Scientist: How does an antibody grip a site made largely of loops, where charged side chains mingle with prolines and exposed backbone? The target is SCO5314, an uncharacterized Streptomyces coelicolor protein.

Its sequence: MHHTLIVARMAPGAAPDIAKVFAESDSGELPHLVGVNRRSLFEFGDGVYLHLIESDEDPAPTIGRLTGHPEFRQVSERLEPYVSAYDPATWRGPKDAMARCFYRWERTPAG

The starting Fv, numbered sequentially along each chain: VH: QVQLVQSGAEVKKPGASVKVSCKASGYNFIRQVINWMRQAPGQGLEWMGWIHPQNAKTTYADKFQGRVTFTLDTSISTAYMELSRLRSDDTAVYYCARNAAQKRVLAYWGQGTLVTVSS VL: DVVMTQSPLSLPVTLGQPASISCRSSQSLVYDRSNSLLHWYLQKPGQSPQLLIYLASNRESGVPDRFSGSGSGTDFTLKISRVEAEDVGVYYCMQSLGEPYTFGQGTKLEIK

Computed backbone of the complex, before any changes:
Amino acid sequence: MHHTLIVARMAPGAAPDIAKVFAESDSGELPHLVGVNRRSLFEFGDGVYLHLIESDEDPAPTIGRLTGHPEFRQVSERLEPYVSAYDPATWRGPKDAMARCFYRWERTPAG
Amino acid sequence: QVQLVQSGAEVKKPGASVKVSCKASGYNFIRQVINWMRQAPGQGLEWMGWIHPQNAKTTYADKFQGRVTFTLDTSISTAYMELSRLRSDDTAVYYCARNAAQKRVLAYWGQGTLVTVSS
Amino acid sequence: DVVMTQSPLSLPVTLGQPASISCRSSQSLVYDRSNSLLHWYLQKPGQSPQLLIYLASNRESGVPDRFSGSGSGTDFTLKISRVEAEDVGVYYCMQSLGEPYTFGQGTKLEIK
């Protein structure tokens, strides 16, 4: 199981709007194309957006390939009022919003 | 509809300053970087830098560092570019532009502002 | 600074014929495996630049499918499969991988 944590800024009070964008997008083709098993969206403090993707494989190469896909374009456009780069000086594309995982522990089931 | 509407043409003397405005509409102004470019007559495009409305952070291209200042008035969704100590080779059309949603590409451009510097 | 070099700088074309414009960068523009931060603009006479192609090969919404972009790394091409009168203007490539963002010199397309 691969974990991808996207970090960005979000507009005040935008949580329901962002959730709606993904609820509608997740009923379509994108989660299957990317291989998403679970999506979780978090708000922290006043304006930090955290987006956890759980998938079988690293989704970054596939997200890059989907730049021109109509559903991907639509999500990007619909998120525009609500979500922006955490640091615009360093952000050039989706990969720059992905946090570096520097520790993981996982309980192994008895068996 | 995303729109960027710029202030009108200006005529200035060498040594003066000019301040060009760029009024944004159709989106949340504080969410998107505003870039500034210029184009001398019959010449190509030149990037001058950007300002982020959320925190007023700026980047200036080295060529313009020390002469250009980007500012904002978020209450009217307006960005400004001020260029000082004008020279005749600063004669150009000045543009503001905004990135596309979630992409580092200049998708929405203002109509341009001609600044003429002549003695 | 990344230098962007276009060729040709002047491109007279007969209506209905194909056109091709080359853009080379002095450094690789690769961002990830699928994307280079190279974009194409058309500036029609008296107008602001308008985005045609982003990330080397993706058409902006509303751009006719006779426009296509290709290439990766340092060598890029814009093609028009059949030139129409409305295609007249100056074409620019632009890189946004590094600051300063830089543009090619422009290619002036004219109907002959």

Colleague: It has to combine nonpolar packing with polar partners. All structures and binding outcomes here are computed, not measured. I mark antibody residues heavy or light; all others are the target's.

Scientist: What does heavy H52F+Q102G+K103W+R104I do to affinity?

Colleague: Predicted affinity hardly moves, so the start remains the current lead. Heavy Trp103 settles against Thr67, Gly93 and Pro94, and heavy Ile104 makes a backbone hydrogen bond with Arg92. However, heavy Gly102 gives up Ser76 and Val83, while heavy Phe52 merely keeps Pro88. Gains and losses may cancel.

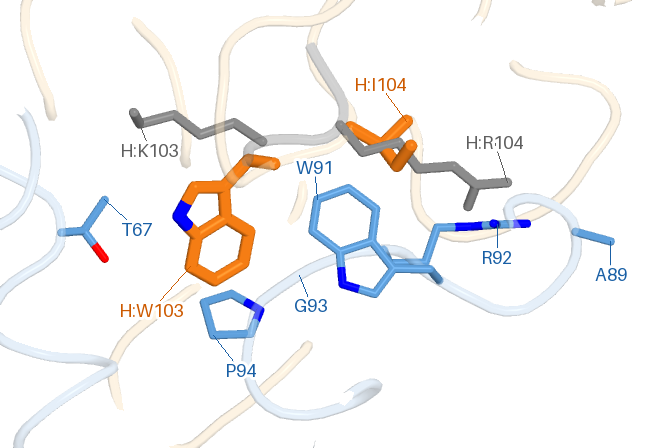
Heavy R104I and K103W near Thr67, Arg92 and Pro94, with old side chains gray, new ones orange and target residues blue. Only one of the repeated predictions is pictured each time, with dashes for its possible hydrogen bonds; only those that persist from model to model count as bonds in the text.

Scientist: Would light S34G outcompete the current lead?

Colleague: No, it is predicted to lose badly. Light Ser34 rests against Arg65; with glycine, that contact disappears and the pose shifts. Light Tyr31 also loses its hydrogen bonds to Lys95, so added flexibility may unsettle the whole loop.

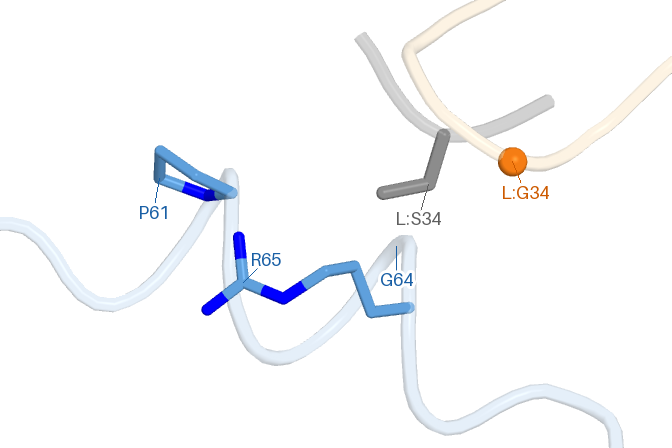
Light S34G beside Pro61, Gly64 and Arg65.

Scientist: Would you expect heavy H52W to loosen the hold?

Colleague: No, the modelled hold tightens, and this becomes the current lead. Histidine contacts Pro88, whereas tryptophan spans Pro88 and Arg9. Its broader ring probably offers a good surface for both proline and arginine.

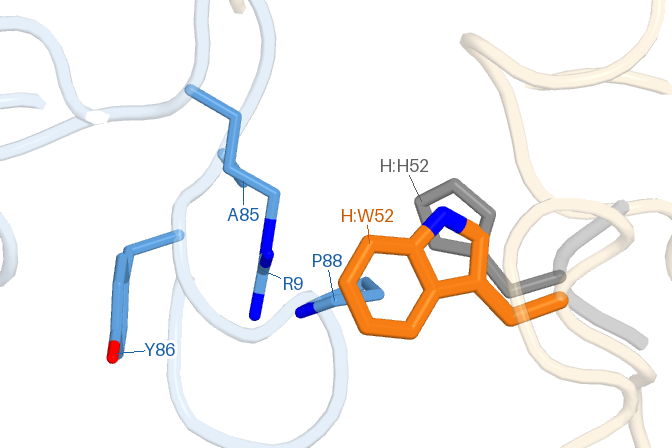
Heavy H52W with Arg9 and Pro88.

Scientist: Is light Y54T a tighter or looser binder than that lead?

Colleague: Neither, by prediction, so tyrosine stays. Threonine drops this framework position's hydrogen bond to Arg73. New contacts elsewhere, including one between light Asn35 and Thr67, may compensate.

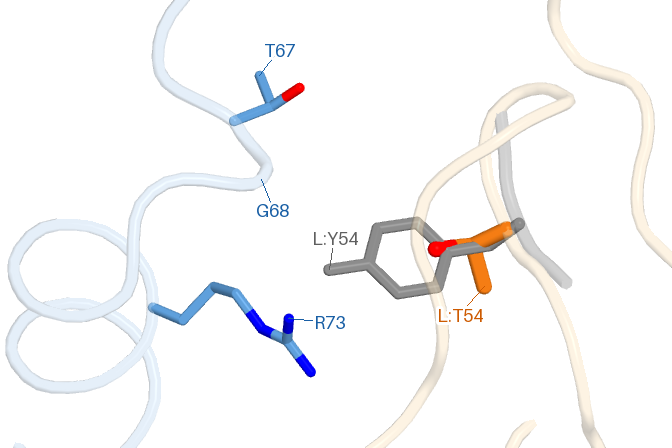
Light Y54T near Thr67, Gly68 and Arg73.

Scientist: How does heavy Q54L affect affinity?

Colleague: Computed affinity is about the same, and the lead stands. Leucine lies against Arg9, which glutamine only grazes, but the extra packing brings no evident benefit.

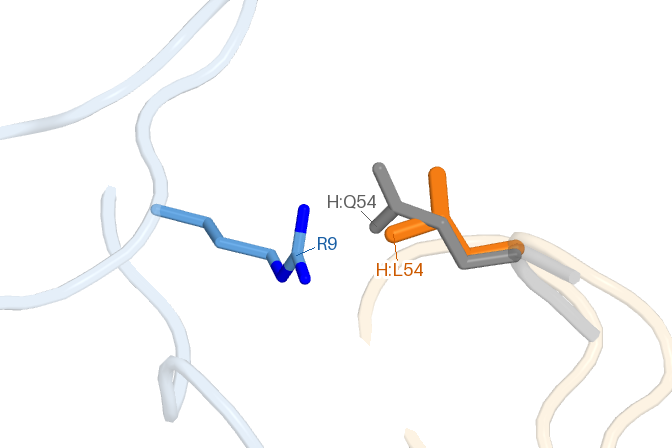
Heavy Q54L beside Arg9.

Scientist: Would heavy K57Q beat the current lead to the target?

Colleague: Plausibly not; they are predicted to be evenly matched, so lysine stays. Glutamine forfeits the salt bridge to Asp87. That pair may contribute little, as often happens when water competes for charges.

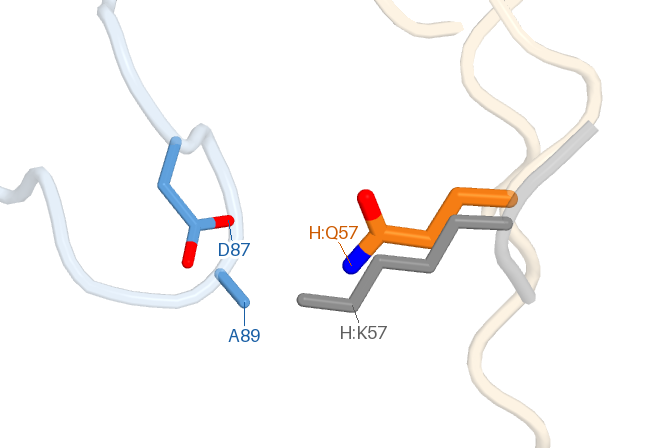
Heavy K57Q with Asp87 and Ala89.

Scientist: Should heavy Q102F weaken the grip?

Colleague: No, it is expected to strengthen it slightly, and it is carried forward. Glutamine in this CDR-H3 position touches Ser76 and hydrogen-bonds to the Val83 backbone. Phenylalanine trades that bond for packing among Ser76, Leu79, Glu80, Val83 and Trp91, a partly hydrophobic patch that seems to suit a ring.

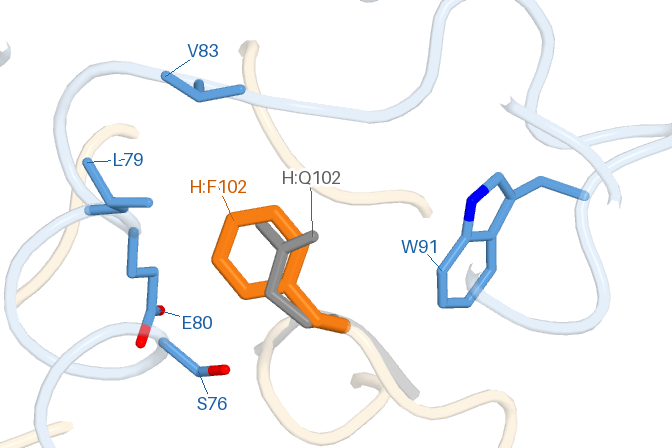
Heavy Q102F among Ser76, Leu79, Glu80, Val83 and Trp91.

Scientist: Against this lead, is heavy W52L tighter or looser?

Colleague: Looser, in the prediction, so tryptophan stays. Leucine keeps Pro88 but loses Arg9, supporting the idea that reach matters here. Heavy Trp50 also leaves Pro88, and heavy Lys57 loses its salt bridge.

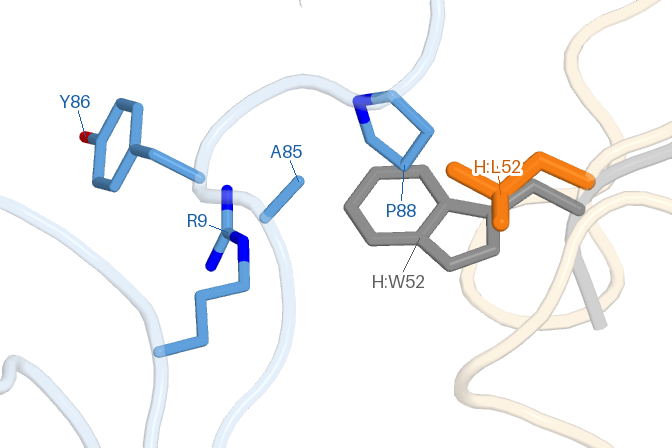
Heavy W52L with Arg9 and Pro88.

Scientist: What happens to affinity with heavy Q54L+K57Q+A100L+F102G?

Colleague: Predicted affinity falls sharply, and the design is set aside. Its placement is too uncertain to read contacts. Removing the heavy Phe102 ring and the Asp87 salt bridge could contribute, but the four substitutions cannot be separated.

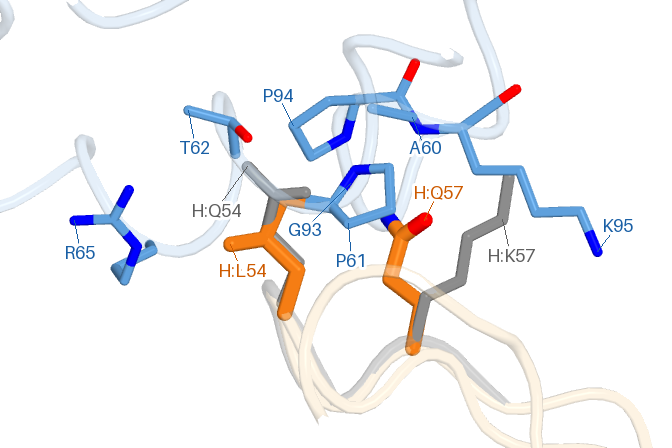
Heavy Q54L and K57Q, with the old binder laid onto the new pose, near Pro61, Arg65 and Pro94.

Scientist: Would heavy Q32Y+R104W with light Y31Q+Y54Q outcompete the current lead?

Colleague: No, it is expected to lose by a wide margin, and no reliable binding geometry emerges. In the lead, light Tyr31 engages Arg92, Gly93, Lys95 and Asp96, while heavy Arg104 meets Ala89 and Arg92. Disturbing both may be costly, though no substitution is isolated.

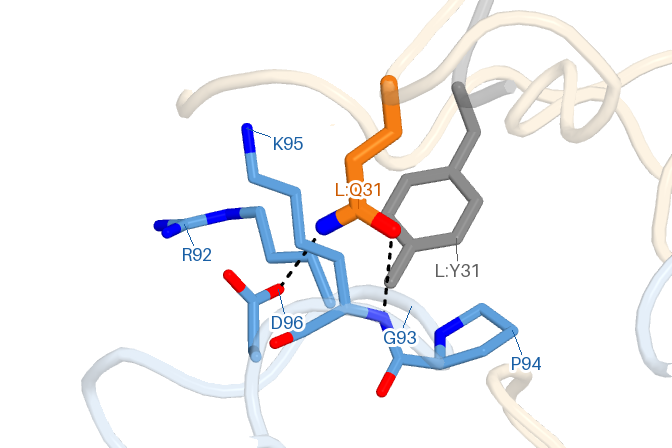
Light Y31Q beside the stretch from Arg92 to Asp96.

Scientist: Would heavy Q54L+A100L+K103W with light R33E loosen the hold?

Colleague: No, the computed hold is slightly tighter, making this the current lead. Heavy Trp103 covers Thr67, Gly93 and Pro94, where lysine makes little contact, and light Glu33 newly reaches Pro61. Heavy Leu54 and Leu100 only brush the target. Heavy Phe102 and Arg104 gain backbone hydrogen bonds to target Trp91 and Arg92, respectively. The credit belongs to the set.

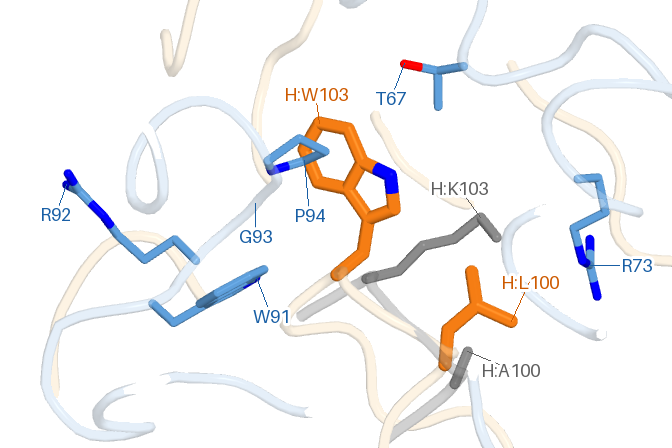
Heavy K103W and A100L near Thr67, Arg73, Gly93 and Pro94.

Scientist: Does heavy L54E bind more tightly or more loosely than that?

Colleague: Neither; predicted affinity matches, and leucine stays. Glutamate merely skims Arg9 and Ser84, forming no salt bridge despite the nearby positive charge.

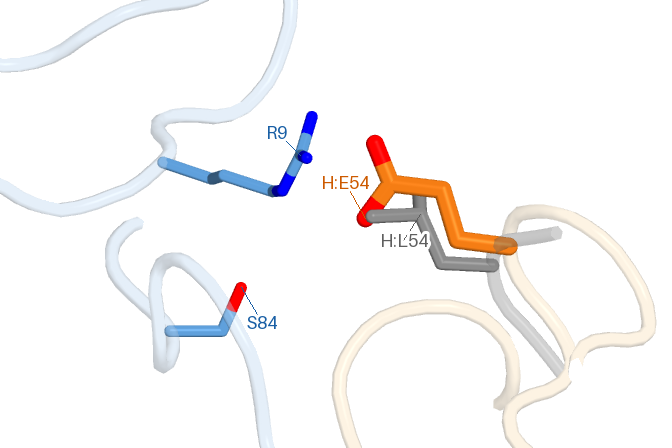
Heavy L54E with Arg9 and Ser84.

Scientist: And what does heavy L54Y do to affinity?

Colleague: It leaves modelled affinity about level, so the lead holds. Tyrosine makes fuller contact with Arg9, while heavy Asn28 loses its packing against Pro81. Heavy position 54 appears tolerant of quite different chemistries.

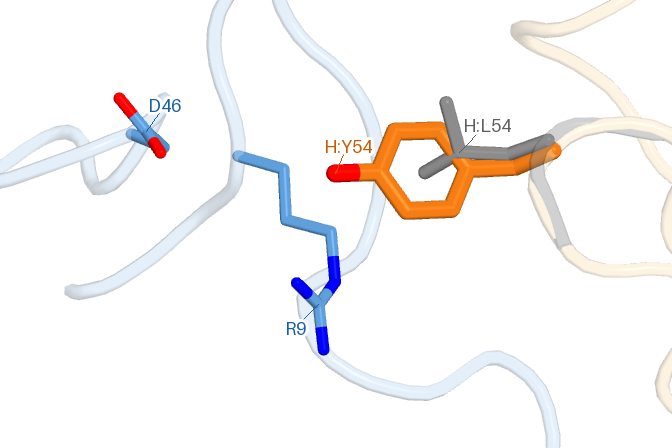
Heavy L54Y with Arg9 and Asp46.

Scientist: Could heavy F102A+R104Q with light Y31R+N58L outcompete the current lead?

Colleague: No, it is predicted to lose. Heavy Ala102 retains only Trp91, and heavy Gln104 bonds to the backbone at Pro88 instead of Ala89 and Arg92. Light Arg31 forms a salt bridge with Asp96 but lacks tyrosine's hydrogen bonds to the target backbone, while light Leu58 adds Gly68. Together, the losses probably outweigh the gains.

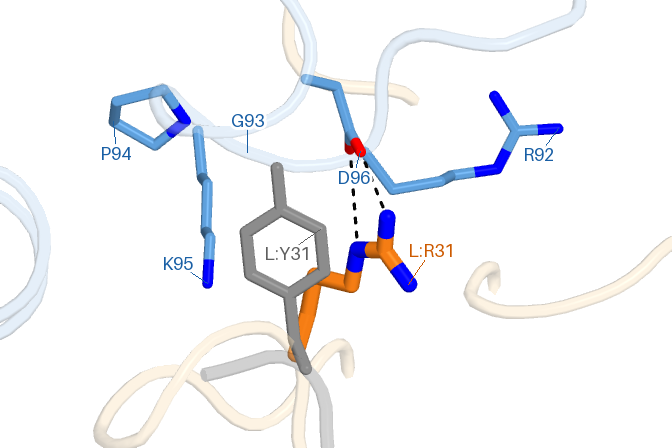
Light Y31R with Arg92, Gly93, Lys95 and Asp96.

Scientist: Do you expect heavy R104P to loosen the hold?

Colleague: Yes, the predicted hold loosens, so arginine stays. Proline still touches Arg92, but the hydrogen bonds to the Ala89 and Arg92 backbones vanish. It has neither a backbone NH nor a side-chain donor, which plausibly explains the cost.

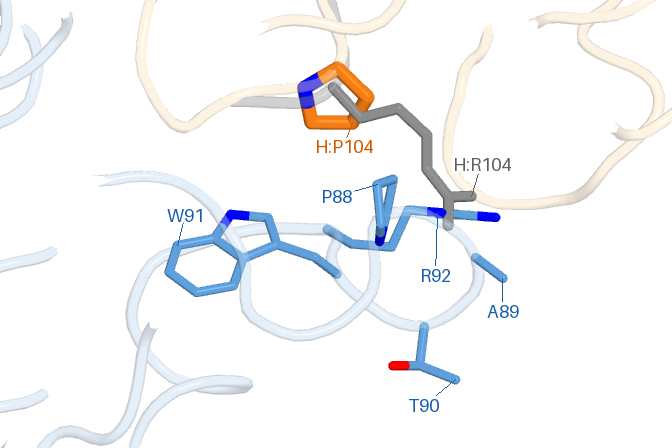
Heavy R104P beside the loop from Pro88 to Arg92.

Scientist: Relative to the current lead, is light D32Y tighter or looser?

Colleague: Neither, as modelled, so it is not kept. Aspartate scarcely reaches the target, whereas tyrosine hydrogen-bonds to Asp58 and lies against Ala60, Pro61 and Lys95. Light Ser34 loses Arg65 and light Asn35 loses its bond to Thr67, perhaps offsetting that.

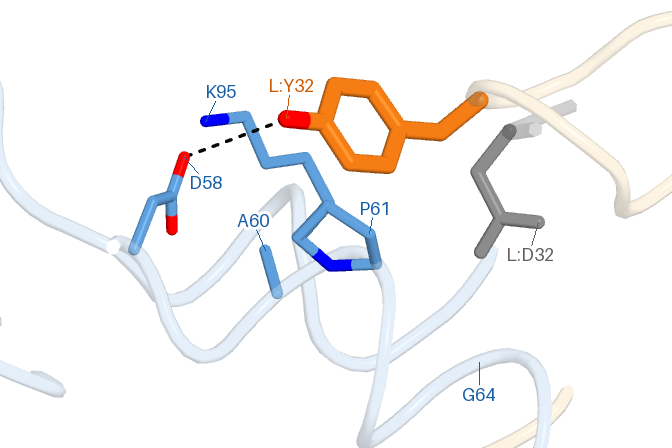
Light D32Y among Asp58, Ala60, Pro61 and Lys95.

Scientist: Which design comes out best overall?

Colleague: The one carrying heavy H52W+Q54L+A100L+Q102F+K103W and light R33E. It is predicted to bind far better than the start, with a confidently modelled interface.

Its sequence: VH: QVQLVQSGAEVKKPGASVKVSCKASGYNFIRQVINWMRQAPGQGLEWMGWIWPLNAKTTYADKFQGRVTFTLDTSISTAYMELSRLRSDDTAVYYCARNLAFWRVLAYWGQGTLVTVSS VL: DVVMTQSPLSLPVTLGQPASISCRSSQSLVYDESNSLLHWYLQKPGQSPQLLIYLASNRESGVPDRFSGSGSGTDFTLKISRVEAEDVGVYYCMQSLGEPYTFGQGTKLEIK

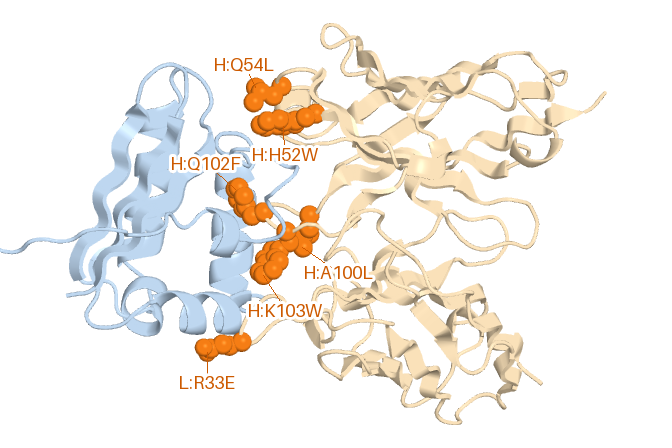
The whole final complex, with the target pale blue, the binder pale orange and side chains that differ from the start as orange spheres.

Scientist: So what does this target want from a binder?

Colleague: The predictions favor aromatic packing combined with hydrogen bonds to its loop backbone. The clearest preference is tryptophan at heavy 52, spanning Arg9 and Pro88, with a smaller one for phenylalanine at heavy 102, against Leu79, Val83 and Trp91. Heavy Trp103 fits over Gly93 and Pro94, and light Tyr31 bonds along Gly93 to Asp96, though both are varied only alongside other substitutions.

They also favor keeping serine at light 34 and hydrogen-bond donors at heavy 104, as arginine provides. Heavy 54 and 57 and light 32 and 54 tolerate the single substitutions tried, so extra contacts alone promise little. What they disfavor is glycine at light 34, proline at heavy 104, leucine at heavy 52, and combinations that strip the ring from heavy 102 or light 31.